Side-chain replacements in a minibinder against 50S ribosomal protein L19

Target, ribosomal protein L19 (possibly one domain of it): MAKRGHIHDFTGQEIREGDTLVYAARRGNSVRMVEAVVLRTYTENYKGRVLPMLKVKPTGNESGWVKRATFRVETVAAEHVAVTVPAEVPAGV

Starting binder, 66 residues: SDEEARRIVRQVIRAAREQARAEGGSDEAEILAYVKAFVTARRRLAPRGVSAQDVLSLVMEVMRES

Predicted structure:
């Protein structure tokens, strides 16, 4: 099968491309909360386990004191995120 | 700029740090505790009319305080 159905965050909310979410990541001695937009959802087979994964683009909104100059696409596990703003369904479709 | 909303977020963040410590202080435990803290804060503040984006801003502000 080329695709699985739905990928969810740890609260059970479905994750779709274009959703805004938050995740946490350790940066040095502290943990940062990072806001990001979902670019892609996929699954990865690792040692016989199917791991729901996301490619996300950080928005630049994060908790750290030192602002990053650049933001690149990050890979995060779906079970470690929470959707903050679901992508809107186009109203006139 | 609701002082009650800030108090709630501080309480939730403090509890998240305590929970992560109680679970052995692993990176995964700490990461999940903060994401769960955001979800808890959003649930408590939604009845007060605070948007998810404003909750996230408060969480990030509080995390910067300590």

The site comprised target strands, including V22 to R26, M33 to E35 and A82 to V85, and loops carrying F10, T11, N61 to W65, H80 and V81. Binder helix 2 ran from target R26 toward F10 and V83, while helix 3 reached from target V85 across M33 to W65. All structures and effects on binding described here were computed, and none was measured. Each step was made on the best design so far and compared with it.

1. E3->R was predicted to be neutral and was not kept. Neither side chain at this helix 1 position made steady contact with the target, which probably explains why reversing the charge mattered little.

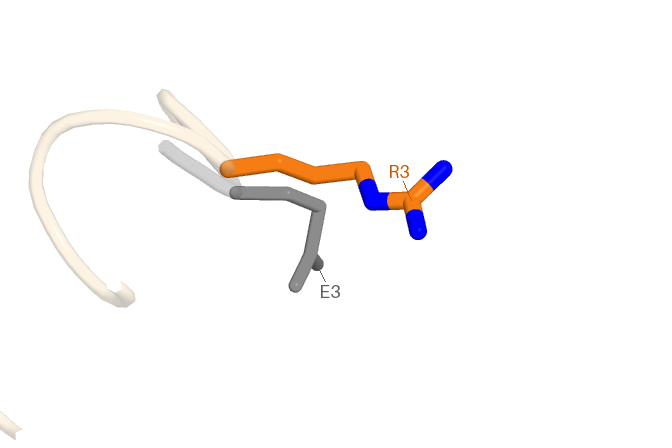
Binder E3->R, with no target residue near enough to draw; close-ups show the old side chain in gray, the new one in orange and target residues in blue. Here and below, any dashes link polar atoms that lie close in one sampled model; only those that persist from model to model count as bonds in the text.

2. Y34->G + A52->R had a strongly negative predicted effect. On helix 2, Y34 had covered target V31 and M33, whereas glycine only grazed M33. On helix 3, R52 lay more fully against target T84 than alanine had. Glycine removed a broad surface and may have weakened the helix, but its effect was not separated from that of arginine.

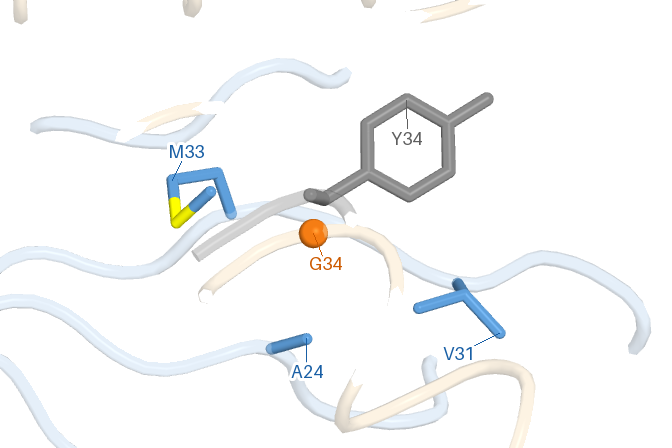
Binder Y34->G with target A24, V31 and M33.

3. M60->Y + R64->F was predicted to destabilize the complex greatly. Y60 kept most of methionine's contacts, losing target V34 and adding a hydrogen bond to the target N61 backbone. F64 rested along target S63, G64 and W65 without arginine's hydrogen bonds to E62 and W65. This loop may suit flexible side chains better than two rigid rings.

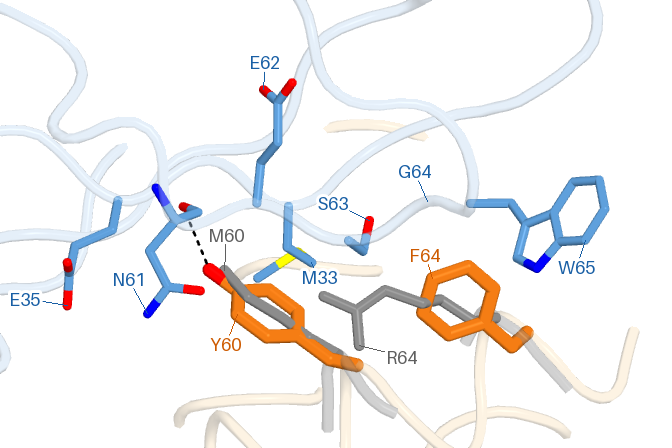
Binder M60->Y + R64->F with target M33, E35 and N61 to W65.

4. L56->Y + R64->Y was predicted to be highly deleterious. L56 had sat against target V22 and E35, and R64 had hydrogen-bonded to the target loop at E62 and W65. The variant could not be placed reliably, so crowding at 56 and lost bonds at 64 remained only possible explanations.

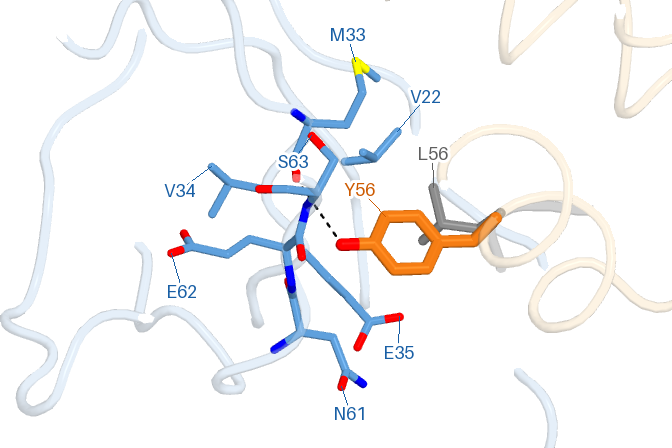
Binder L56->Y with target V22, M33 to E35 and N61 to S63.

5. E30->D made no appreciable difference to predicted binding, and E30 stayed. The shorter acid on helix 2 preserved the salt bridge to target R26 but no longer lay against V31, suggesting that this packing contributed little.

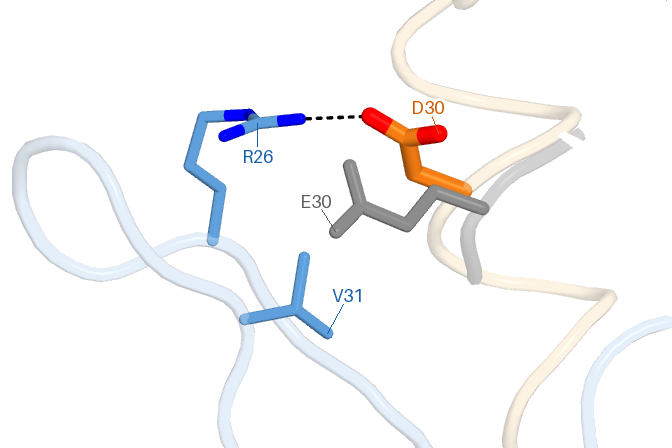
Binder E30->D beside target R26 and V31.

6. For V35->K + R42->M, the predicted effect was large and negative. On helix 2, V35 had nestled among target F10, Y23, V81 and A82, while R42 had hydrogen-bonded to the target V83 backbone. No dependable model of the complex emerged. A charge in a mostly nonpolar pocket and the loss of a side-chain hydrogen-bond donor were both plausible costs.

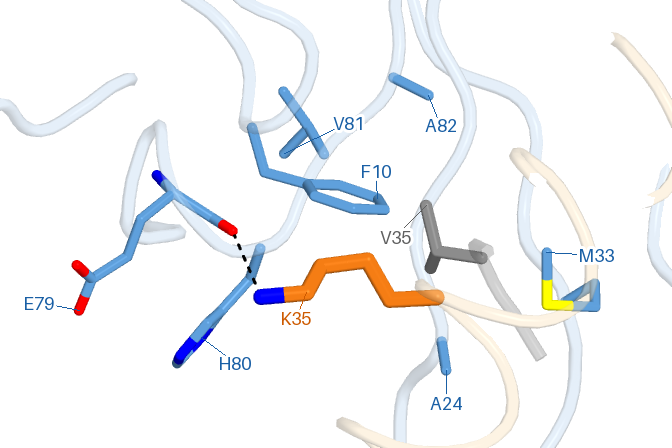
Binder V35->K with target F10, A24, M33 and E79 to A82.

7. V35->A + F38->H was predicted to be strongly destabilizing. Alanine only brushed target F10 and H80. One turn along helix 2, histidine retained phenylalanine's contact with target V22 but lost A82 and T84. Together, the smaller side chains probably left this patch underfilled.

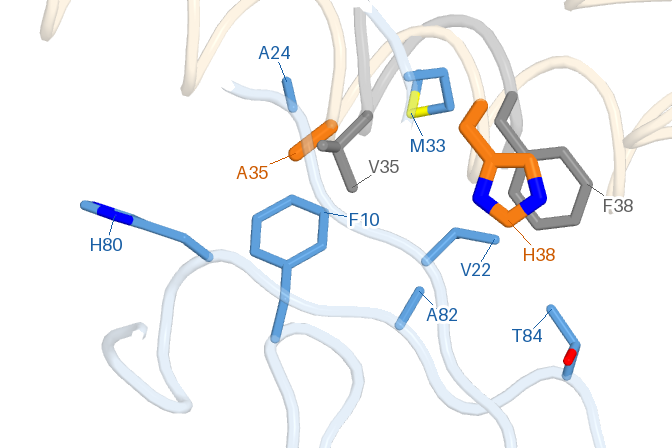
Binder V35->A + F38->H with target residues including F10, V22, H80, A82 and T84.

8. L56->R + M60->S was very deleterious in the prediction. The original pair had spanned target V22, M33 to E35 and N61 to S63, and the variant had no reliable placement. Arginine could in principle pair with target E35, but losing two hydrophobic side chains likely outweighed any such attraction.

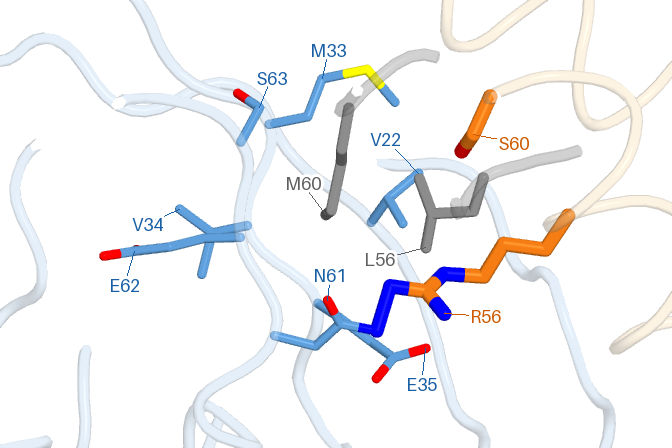
Binder L56->R + M60->S with target V22, M33 to E35 and N61 to S63.

9. V35->F was predicted to be beneficial and was carried forward in the best design so far. The ring kept the contacts with target F10, V81 and A82 and exchanged Y23 for H80. Nearby, binder I31 gained target V31 and binder F38 gained target M33. Binder E28 no longer sat close to the like-charged target E79, although binder L32 and M60 lost target H80 and V34, respectively. The larger nonpolar side chain probably filled the pocket better and adjusted the seating of helix 2.

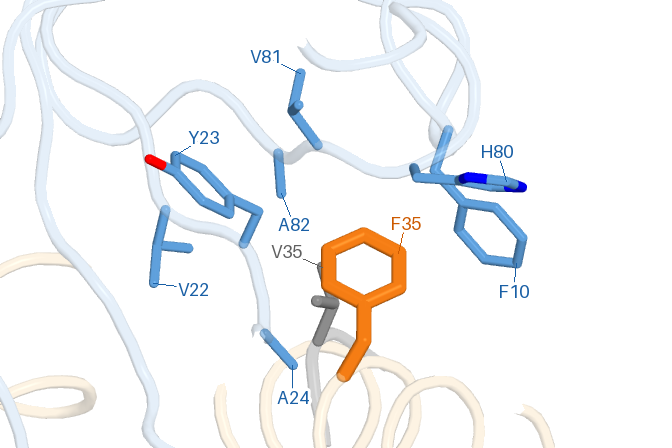
Binder V35->F among target F10, V22 to A24 and H80 to A82.

10. D27->L + I31->M was predicted to stabilize the complex, and both replacements joined F35 in the best design so far. Near the start of helix 2, leucine gave up aspartate's salt bridge to target R26 but still lay against that residue and also reached N29 and S30. M31 kept target A24 and V31 while losing A25. Broader packing at 27 may have outweighed the salt bridge, though neither replacement was tested alone.

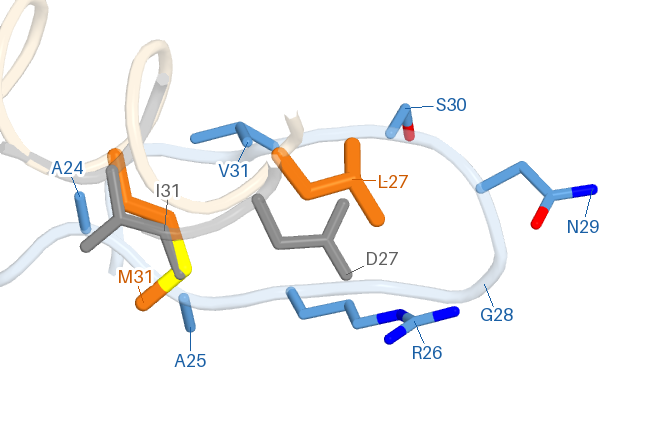
Binder D27->L + I31->M with target A24 to R26 and G28 to V31.

11. V39->M + A52->L had a sharply negative predicted effect. V39 on helix 2 had touched target F10 and T11, but methionine kept only T11. L52 met target T84, as alanine by then did. Binder L27 also lost target N29, and binder R64 lost its backbone hydrogen bond to target W65. The added bulk may have shifted the binder across the site.

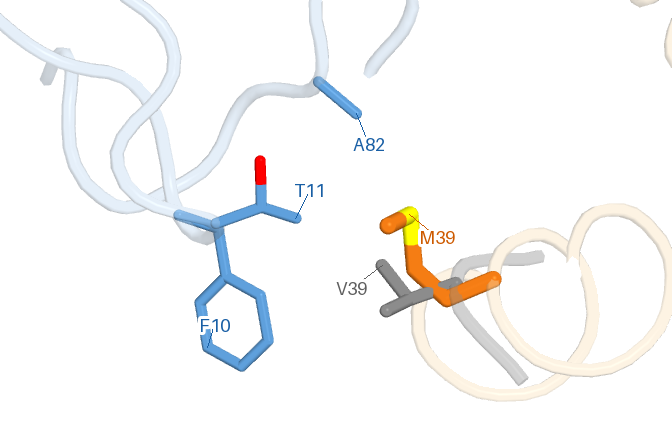
Binder V39->M near target F10, T11 and A82.

12. E30->V + R42->I was predicted to destabilize the complex severely. By this stage E30 simply rested on target V31, while R42 still bonded to the target V83 backbone. The variant's position was too uncertain to assign contacts. An isoleucine side chain cannot supply that bond, and two beta-branched residues may also have disfavored the helix.

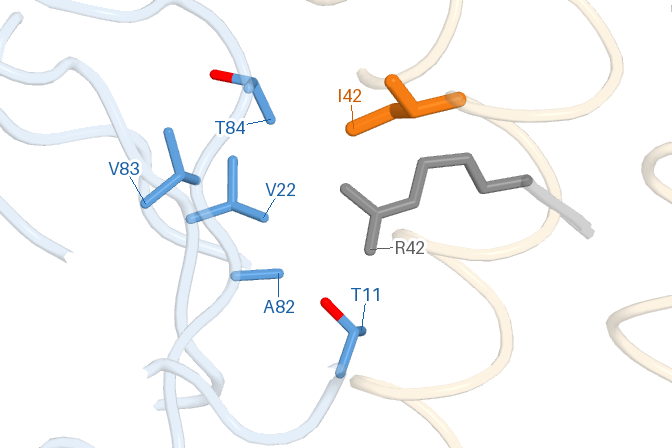
Binder R42->I with target T11, V22 and A82 to T84.

13. E30->K came out neutral in the prediction and was not adopted. Lysine lay against target V31 just as glutamate had. Together with step 5, this suggested that neither the exact length nor the sign of the charge was critical here.

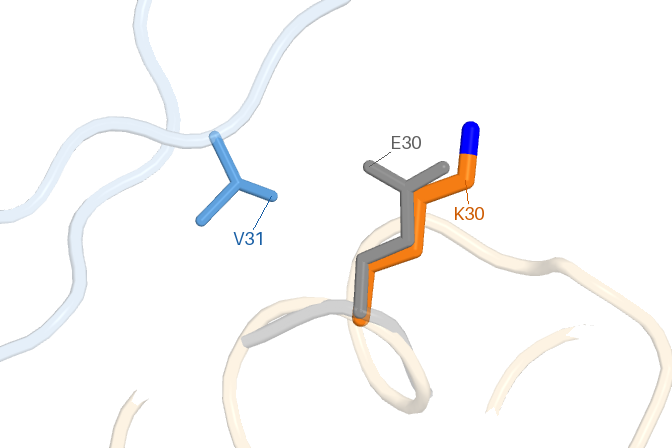
Binder E30->K beside target V31.

14. A52->G left predicted binding about the same, so alanine was retained. Glycine gave up most of the contact with target T84, implying that the alanine methyl group added little to the interface.

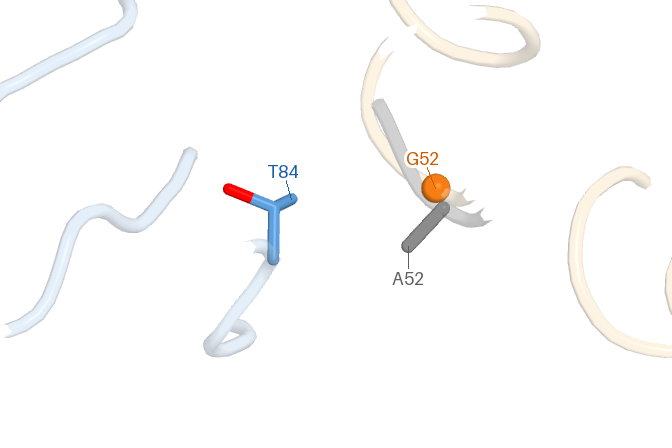
Binder A52->G beside target T84.

15. R42->M + M60->F was predicted to be strongly deleterious. M42 only skimmed target T11 and V83, without arginine's bond to the V83 backbone. F60 met the same target residues as methionine had, M33 and N61 to S63, but binder R64 lost its backbone hydrogen bond to target W65. That bond had also disappeared in neutral step 1, making the loss at 42 or the ring's shape at 60 a likelier cause.

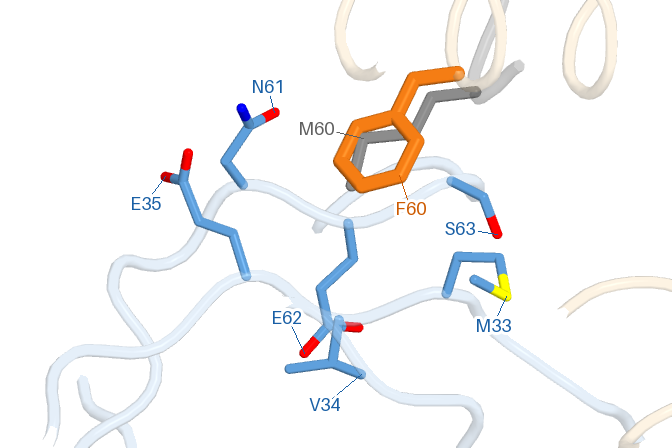
Binder M60->F with target M33 to E35 and N61 to S63.

16. With F35->Y + L56->F, the predicted effect was strongly negative. Y35 kept phenylalanine's contacts and added a hydrogen bond to the target V81 backbone. F56 retained target V22 and E35 and reached M33, V34 and N61, while binder M60 lost target M33. The added contacts did not explain the outcome, though F56 may have displaced M60, or burying the hydroxyl may have been costly.

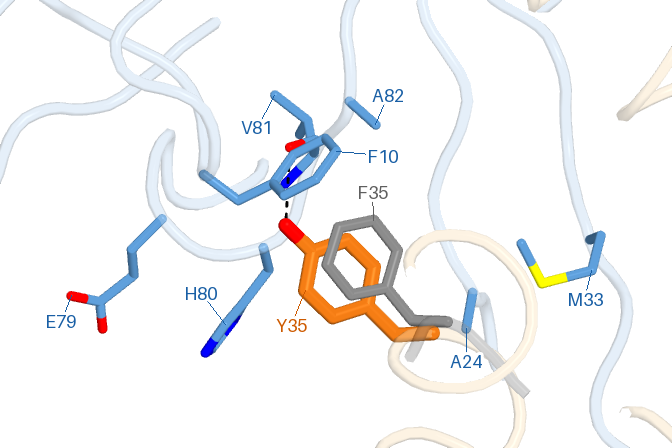
Binder F35->Y with target F10, A24, M33 and E79 to A82.

The best design overall carried D27->L + I31->M + V35->F, from steps 9 and 10. Their combined predicted effect relative to the start was large and positive.

Final binder: SDEEARRIVRQVIRAAREQARAEGGSLEAEMLAYFKAFVTARRRLAPRGVSAQDVLSLVMEVMRES

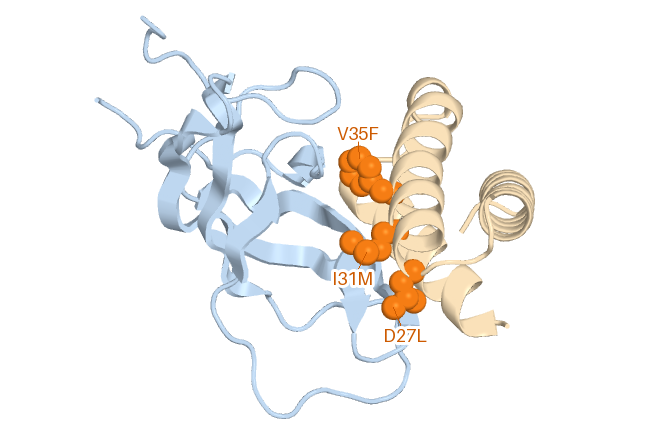
The whole final complex, with the target in pale blue, the binder in pale orange and side chains that differ from the start as orange spheres.

The predictions favored a closely fitted nonpolar face with hydrogen bonds to the target backbone at its edges. On helix 2, this meant phenylalanine at 35 against target F10 and H80 to A82, the only gain traced to a single replacement, and the L27 and M31 pair along target A24 to V31. Aromatic Y34 and F38 and compact V39 completed that face. On helix 3, the favored residues were nonaromatic, hydrophobic L56 and M60, over target V22 and M33. Arginines at 42 and 64 supplied bonds to the backbone of target V83 and of target E62 and S63, respectively.

Binder position 30 tolerated either charge, and 52 tolerated glycine. The predictions disfavored stripping the side chain at 34, a small or charged residue at 35, histidine at 38, extra bulk at 39 and 52, aromatic or polar residues at 56 and 60, and loss of either arginine. All of these cautions came from paired replacements, so the cost of each one alone remained uncertain.